The target is a bacterial anti-sigma factor antagonist.

Target sequence: MNLTARSEGTIKVISVSGFLDAGEVVRFRDEFLVETADENVILLDCSKLEYLDSSGLAALVNIYKNLTARGGKLAICGFSESILRVLKFTKLDRVFTIAEDFEEAKAKLLS

Starting nanobody, numbered sequentially along the chain: DVQLVESGGGLVQPGGSLRLSCAASESILSRYGVAWYRQGPGEQRELVAVIWEDGGTEYADSVKGRFTISRDNAKNMVYLLMSNLRPEDTAVYYCNRLFFEPWGQGTQVTVSS

Computed backbone of the complex, before any changes:
């Protein structure tokens, strides 16, 4: 799992790649927290995310809850069709602000 | 790459039952969730049931109360017990690890009198 960060205007963009599973979730949460500590408008780009398990999903819920609790916004984009199908099936897609692509995610965050 | 193989399909009368099996080639099912999919004639492939690596389950509304997904880690097996089958359950059934597209041959279930 790799996590990279950049700024795009007022939006902090976090890109995640590889596998987000039980072995990676602690590192993911720690790196996400470091990169977003002083940011309130976050775009999580999952276009290179290959896999996640139930621990990975729990980590995504955790970061969403923590950010929302401090008044922040999060939008997620780039999930594969396989991941989106499972999220909709389990109704976890209702937890997050999900966009098809980067530009839609930006639009949702700025609206 | 982990291979999962479907079996247990067949011809059954409406109201009948079948148990489908999803066999893994190695002892990895405790680390992965598994999904069952089906594709009926002229239809798109749809998710039917999910079992998470921690044992949690979810079902499509069309099969809730009739289908049960379960796992046997000692045998490297996941099962789909289908009860009270209806003609609309006729499909090829596929399994794979959660978040992976199914790519096996599947197992045919036909519900007809």
């Amino acid at each position: 799992m790799n996590l990279t960060a950049r700024s795009e205007g007022t939006i902090k963009v976090i890109s995640v790649s590889g596998f987000l599973d039980a072995g990676e979730v602690v590192r993911f949460r720690d790196e996400f927290l470091v990169e977003t500590a002083d940011e309130n408008v976050i775009l999580l780009d999952c276009s290179k995310l290959e896999y996640l398990d139930s621990s990975g999903l729990a980590a995504l819920v955790n970061i969403y809850k923590n950010l929302t609790a401090r008044g922040g916004k999060l939008a997620i984009c780039g999930f594969s069709e396989s991941i989106l199908r499972v999220l909709k099936f389990t109704k976890l897609d209702r937890v997050f602000t999900i966009a098809e692509d980067f530009e839609e995610a930006k639009a949702k965050l700025l609206s | 790459d982990v291979q999962l193989v479907e079996s247990g399909g067949g011809l059954v009368q409406p109201g009948g039952s079948l148990r489908l099996s999803c066999a893994a080639s190695e002892s990895i099912l405790s680390r992965y969730g598994v999904a069952w999919y089906r594709q009926g004639p002229g239809e798109q492939r749809e998710l039917v049931a999910v079992i998470w690596e921690d044992g949690g389950t979810e079902y499509a509304d069309s099969v809730k109360g009739r289908f049960t997904i379960s796992r046997d880690n000692a045998k490297n097996m996941v099962y789909l017990l289908m009860s009270n089958l209806r003609p609309e359950d006729t499909a090829v059934y596929y399994c794979n690890r959660l978040f992976f597209e199914p790519w096996g041959q599947g197992t045919q279930v036909t519900v007809s009198s």

All structures and outcomes here are computed, so each verdict is a prediction and not a laboratory measurement.

If you try E101L in the binder's CDR3, what outcome for binding do you anticipate?

Result: A predicted decline. Glu101 forms a salt bridge with the target's Arg85 and a hydrogen bond with its Ser82. Leucine can make neither and finds no lasting contact, which probably explains the loss. The binder's Ala60 also leaves target Phe89. The starting design remains the baseline.

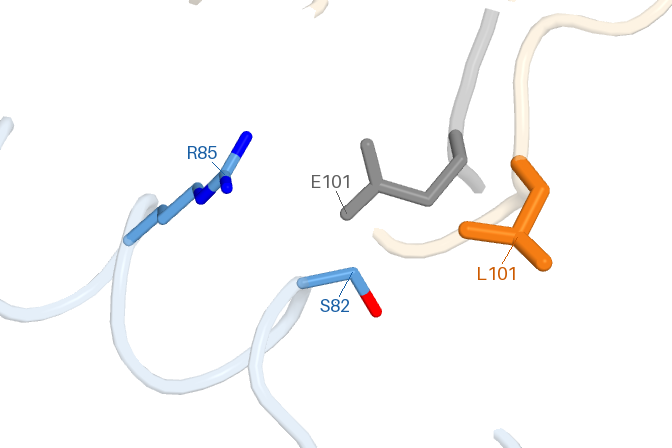
E101L beside target Ser82 and Arg85, with the old side chain in gray, the new one in orange and target residues in blue. Dashes in these pictures mark polar contacts in a single prediction; the text follows the consensus of the predictions, so the two can differ.

How would you rate Y59F, in CDR2: better binder, worse binder, or equivalent?

Result: Equivalent, by prediction. Tyrosine and phenylalanine both only graze the target's Phe89, so the hydroxyl appears to contribute little to the interface. The baseline keeps Tyr59.

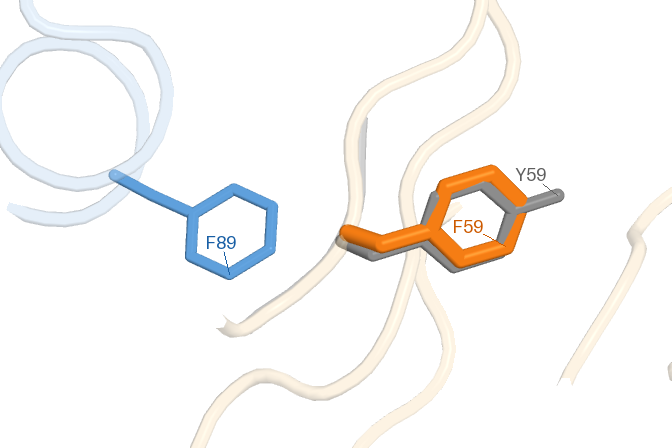
Y59F near target Phe89.

Would F99Y, in CDR3, be worth keeping for binding purposes?

Result: Yes, predicted binding improves. Phe99 rests against the target's Tyr51, Leu52, Ile83 and Val86. Tyrosine preserves this packing, adds Ser82, and forms a hydrogen bond to the backbone of Leu52. A ring with a polar tip plausibly suits a greasy site with a backbone group within reach.

Other binder contacts shift too: Glu53 trades its hydrogen bonds to target Ser54 for packing and a hydrogen bond with Tyr51, Asp61 gains a salt bridge to target Lys91, and Glu101 loses its bond to Ser82. F99Y joins the baseline.

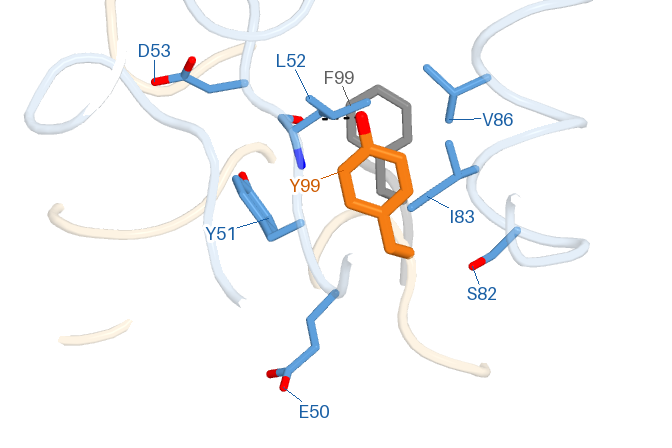
F99Y among target Tyr51, Leu52, Ser82, Ile83 and Val86.

Does the G33Y variant, altered in CDR1, gain or lose affinity compared with the baseline?

Result: It is predicted to lose a great deal. The backbone of Gly33 makes a hydrogen bond with the target's Tyr51. With tyrosine here, the binder cannot be placed reliably, so its new contacts are unknown. A bulky ring may simply not fit where the backbone comes so close to the target. Gly33 stays.

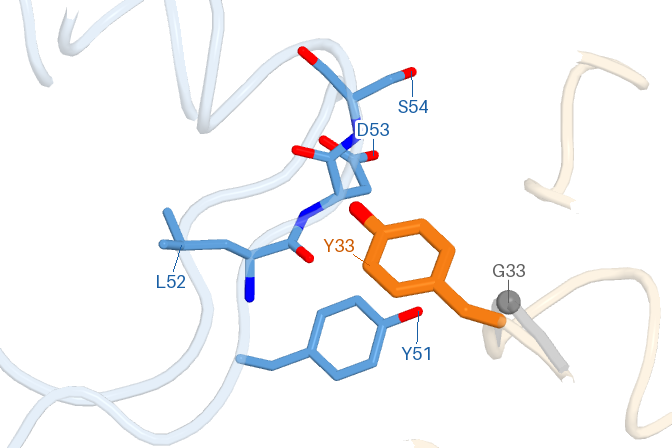
G33Y, laid onto the earlier design's pose, beside target Tyr51, Leu52, Asp53 and Ser54.

If we introduce Y99I in CDR3, should we expect the binder to improve?

Result: No, expect a decline. Isoleucine still meets the target's Tyr51, Ser82, Ile83 and Val86, and its backbone bonds to Ser82, but both the packing and the hydrogen bond with Leu52 disappear. The shorter, branched side chain seems unable to reach across the site. Elsewhere, the binder's Leu47 leaves Val86 and its Glu53 leaves Tyr51, while Glu53 gains target Asp53 and Phe100 gains target Phe19. Tyr99 is retained.

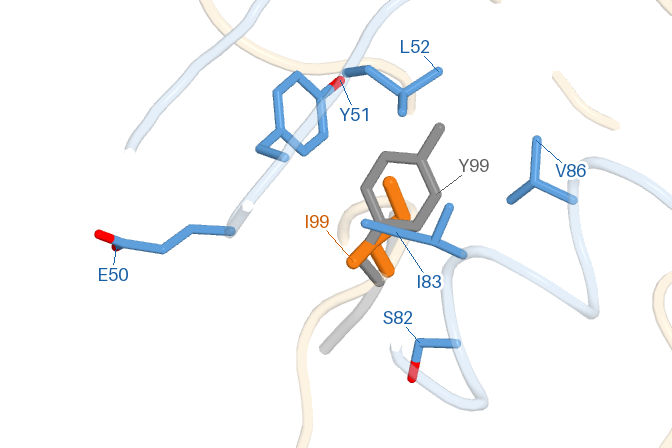
Y99I among target Tyr51, Leu52, Ser82, Ile83 and Val86.

What do you anticipate for binding if you try V50M in CDR2?

Result: A predicted improvement. Val50 touches only the target's Phe89, whereas methionine also reaches Val86. Its longer, flexible, nonpolar chain probably covers this hydrophobic helix face more fully. The binder's Leu47 gives up Val86, and its Glu53 moves from target Tyr51 to lie against Asp53 and bond with Ser54 again. The baseline now carries F99Y and V50M.

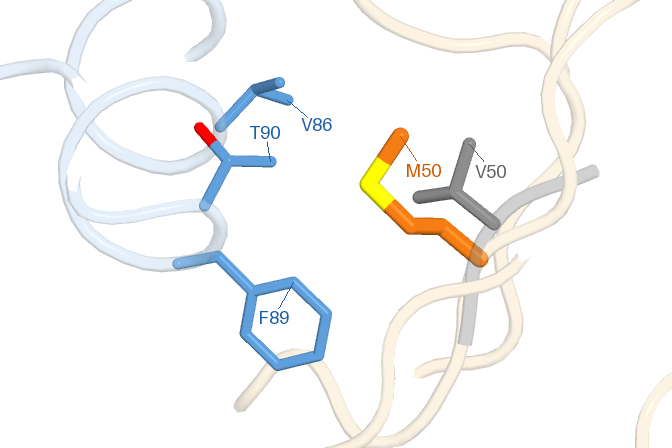
V50M beside target Val86, Phe89 and Thr90.

Is Y32T, in CDR1, a better binder, a worse binder, or equivalent?

Result: A worse binder, as modelled. Tyr32 lies against the target's Tyr51. Threonine replaces that packing with a hydrogen bond, and the binder's Phe100 loses its own contact with Tyr51. The new bond apparently cannot make up for the lost aromatic packing. The baseline is unchanged.

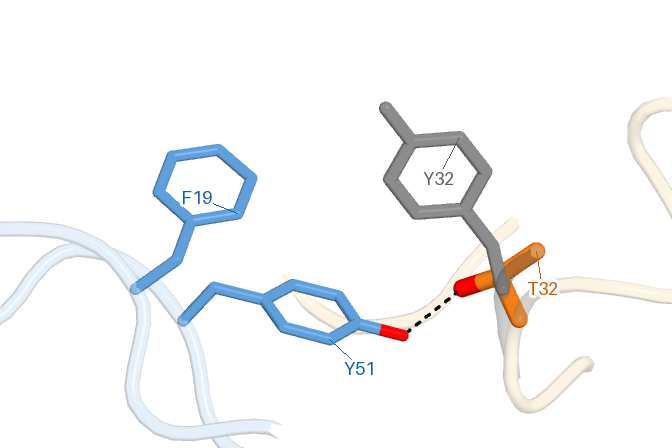
Y32T near target Phe19 and Tyr51.

If Y99W is adopted in CDR3, is it worth keeping?

Result: No, computed binding declines. Tryptophan touches the same target residues as tyrosine and even keeps the hydrogen bond to the Leu52 backbone, so its own contacts do not explain the result. The binder's Trp52 does lose target Val86, which suggests that the larger ring may disturb neighbouring packing. Tyr99 stays.

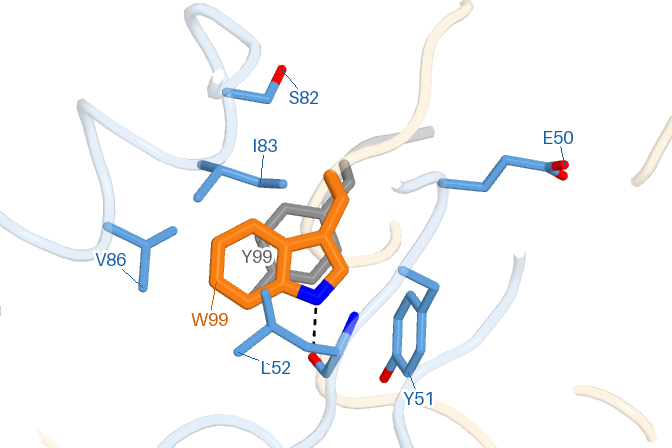
Y99W among target Tyr51, Leu52, Ser82, Ile83 and Val86.

Compared with the baseline, does Y32W in CDR1 gain or lose affinity?

Result: It loses predicted affinity. Tryptophan maintains the contact with the target's Tyr51 and extends to Phe19, yet the binder's Phe100 comes away from Tyr51, just as it does with threonine. Tyrosine at position 32 may be the size that lets both binder rings meet Tyr51 together, and it is kept.

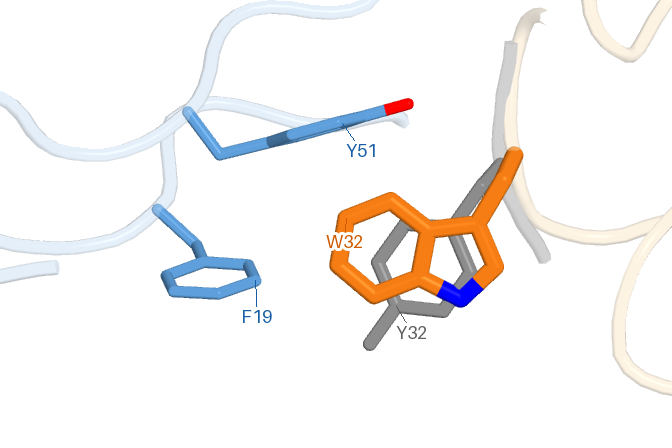
Y32W near target Phe19 and Tyr51.

Should we expect an improvement from M50P in CDR2?

Result: No, expect a steep decline. Proline still touches the target's Phe89 but misses Val86. Valine also misses Val86, so proline may do additional harm by constraining the backbone and removing its amide hydrogen. In keeping with a wider disturbance, the binder's Asp54, Glu58 and Ala60 lose target Ser54, Thr90 and Phe89, respectively. Contacts gained from Tyr37 to target Arg85 and from Glu101 to Ser82 do not compensate. Met50 remains.

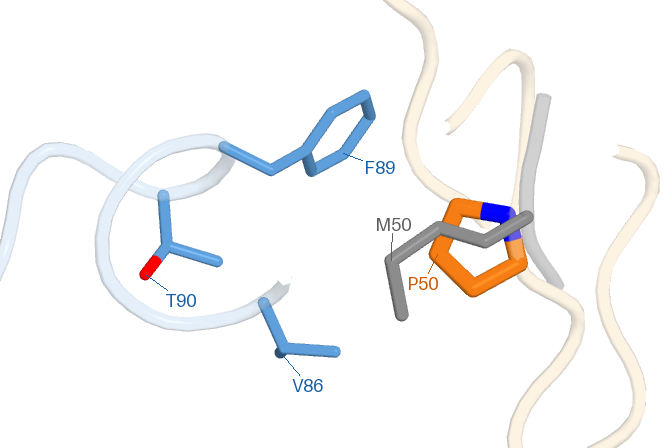
M50P beside target Val86, Phe89 and Thr90.

Suppose you try Y99T in CDR3: what outcome do you anticipate?

Result: A large predicted decline. Threonine keeps the target's Ile83 and Val86 and makes a backbone hydrogen bond to Ser82, but loses Tyr51 and Leu52 altogether. It is probably too small to link the target's loop and helix as tyrosine does.

The binder's Gly33 and Asp54 also lose their hydrogen bonds, and Met50 slips from target Val86 to Thr90. A restored salt bridge between binder Glu101 and target Arg85 does not rescue the candidate, and the baseline stands.

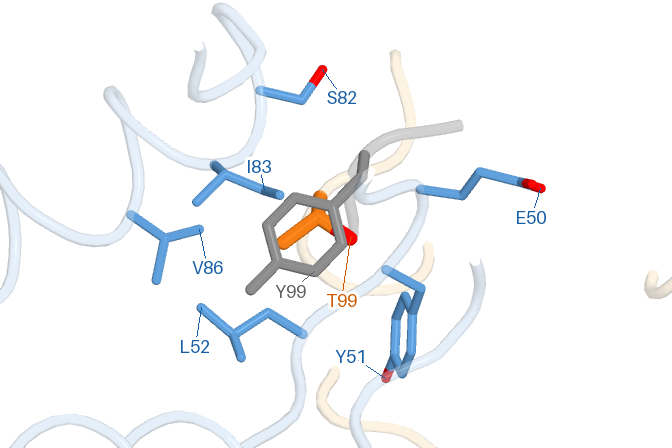
Y99T among target Tyr51, Leu52, Ser82, Ile83 and Val86.

How does R31K, in CDR1, compare: better, worse, or equivalent?

Result: Equivalent in the computed comparison. Both side chains are positively charged and merely brush the target's Tyr51, so the exchange probably alters little that the target encounters. The binder's Leu47 picks up target Arg85 without a clear benefit. The baseline keeps Arg31.

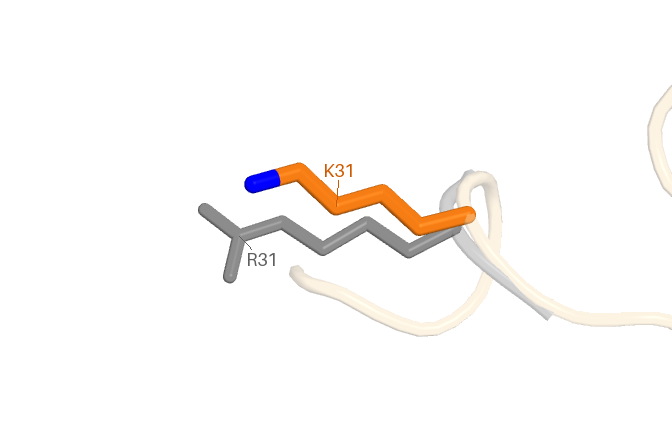
R31K, with no target residue close enough to be drawn.

For binding purposes, would L98R in CDR3 be worth adopting?

Result: No, predicted binding declines sharply. Leu98 has only glancing contact with the target's Tyr51 and Val86, and arginine actually packs against Val86, so the contacts alone do not account for the drop. One possibility is that a charged group is costly to bury beside this nonpolar surface without a partner. Leu98 is retained.

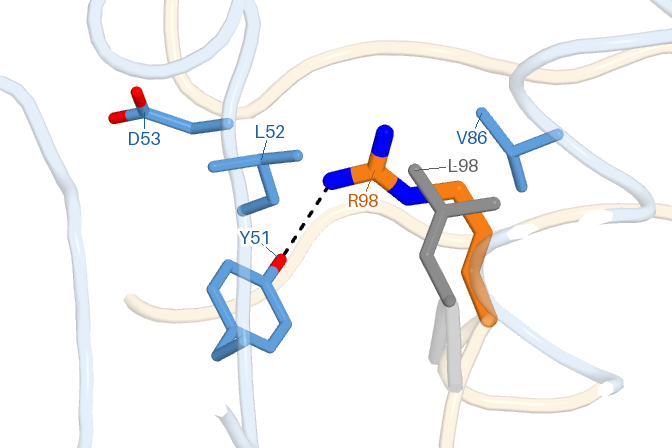
L98R near target Tyr51, Leu52, Asp53 and Val86.

Does W52Y, in CDR2, gain or lose affinity relative to the baseline?

Result: It loses heavily, according to the prediction. The binder's Trp52 spans the target's Asp53, Ser54, Leu57 and Val86, while tyrosine holds only Ser54. The broad double ring seems necessary to reach the hydrophobic Leu57 and Val86, so even another aromatic residue is a poor substitute. Trp52 stays.

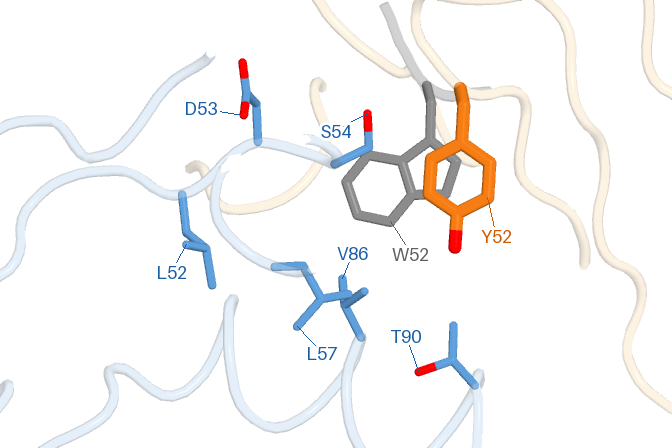
W52Y near target Asp53, Ser54, Leu57 and Val86.

If we introduce D54N in CDR2, should we expect better binding?

Result: Yes, an improvement is expected. Aspartate and asparagine both make a hydrogen bond to the target's Ser54, and the only added contact is between binder Leu47 and target Arg85. That contact also appears with R31K, to no clear effect. A likelier reason is that asparagine keeps the bond while removing a negative charge in the neighbourhood of target Asp53 and binder Glu53. D54N joins F99Y and V50M in the baseline.

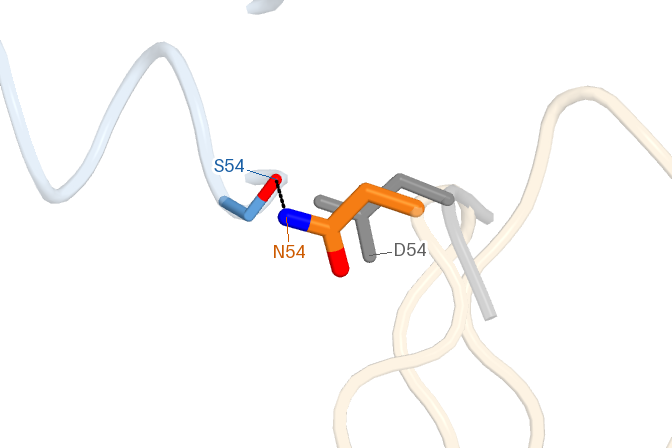
D54N beside target Ser54.

What would you anticipate from trying Y99R in CDR3?

Result: A decline in modelled binding. Arginine forms a salt bridge with the target's Glu50 and lies against Phe19 and Tyr51, but abandons Leu52, Ser82, Ile83 and Val86. The ion pair apparently does not repay leaving that largely hydrophobic site. The binder's Leu98 gains Val86, while Leu47 loses Arg85 and Phe100 loses Tyr51. The baseline keeps Tyr99.

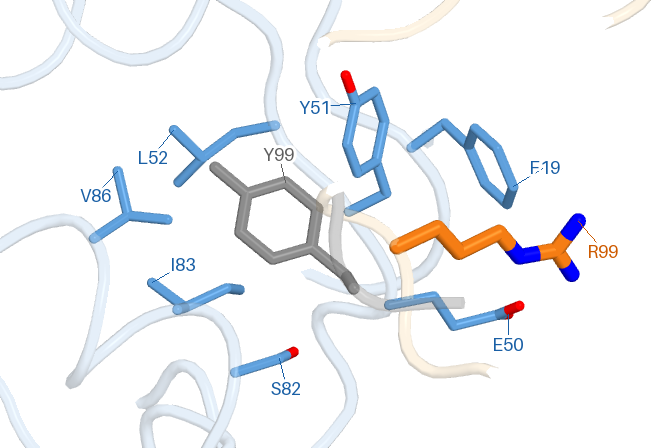
Y99R among target Phe19, Glu50, Tyr51, Leu52, Ile83 and Val86.

Does E53N, in CDR2, make a better binder, a worse binder, or an equivalent one?

Result: A worse binder, by prediction. The binder's Glu53 sits close to the like-charged Asp53 of the target, but it also packs against Asp53 and Ser54 and forms hydrogen bonds with Ser54, including its backbone. The shorter asparagine removes the charge, loses the bonds and only skims Asp53. Those contacts seem to outweigh any repulsion, and a salt bridge gained between binder Asp61 and target Lys91 does not offset them. Glu53 stays.

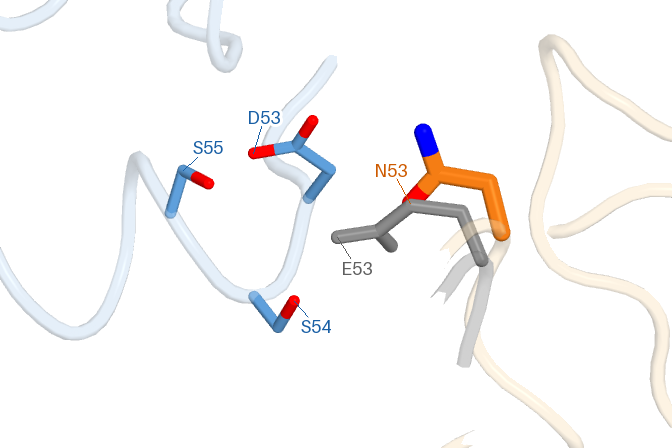
E53N near target Asp53, Ser54 and Ser55.

The best design overall carries V50M, D54N and F99Y. It is predicted to bind far better than the starting nanobody, and its interface is modelled with confidence.

Final sequence: DVQLVESGGGLVQPGGSLRLSCAASESILSRYGVAWYRQGPGEQRELVAMIWENGGTEYADSVKGRFTISRDNAKNMVYLLMSNLRPEDTAVYYCNRLYFEPWGQGTQVTVSS

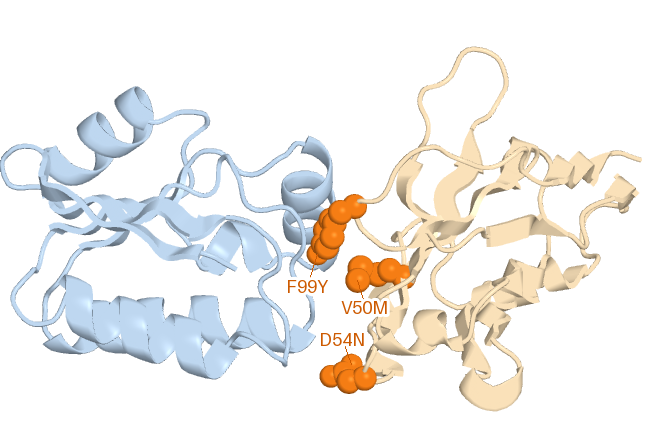
The final complex, with the target in pale blue, the binder in pale orange and side chains that differ from the start as orange spheres.

The predictions favor a binder that holds both the target's stretch from Tyr51 to Leu57 and its helix from Ser82 to Thr90. Tyrosine at binder position 99 links the two, packing on both and bonding to the Leu52 backbone. Trp52 supplies a broad ring against target Leu57 and Val86. Met50 provides a flexible nonpolar chain over Val86, Phe89 and Thr90, with binder Leu47, Glu58 and Ala60 also surrounding Phe89.

Around target Tyr51, the predictions favor the rings of Tyr32 and Phe100, with glycine at position 33. At target Ser54, they favor hydrogen bonds from the long Glu53 and the neutral Asn54. Glu101 is preferred to leucine in the starting design, although its contacts do not persist in the final one. The peripheral positions 31 and 59 tolerate the conservative mutations tried.

The predictions argue against bulk at position 33, proline at 50, arginine at 98 or 99, shorter side chains at 52, 53 or 99, and either threonine or tryptophan at 32. Tryptophan also falls short at 99, so matching the size of each site appears to matter more than adding bulk or gaining an isolated polar bond.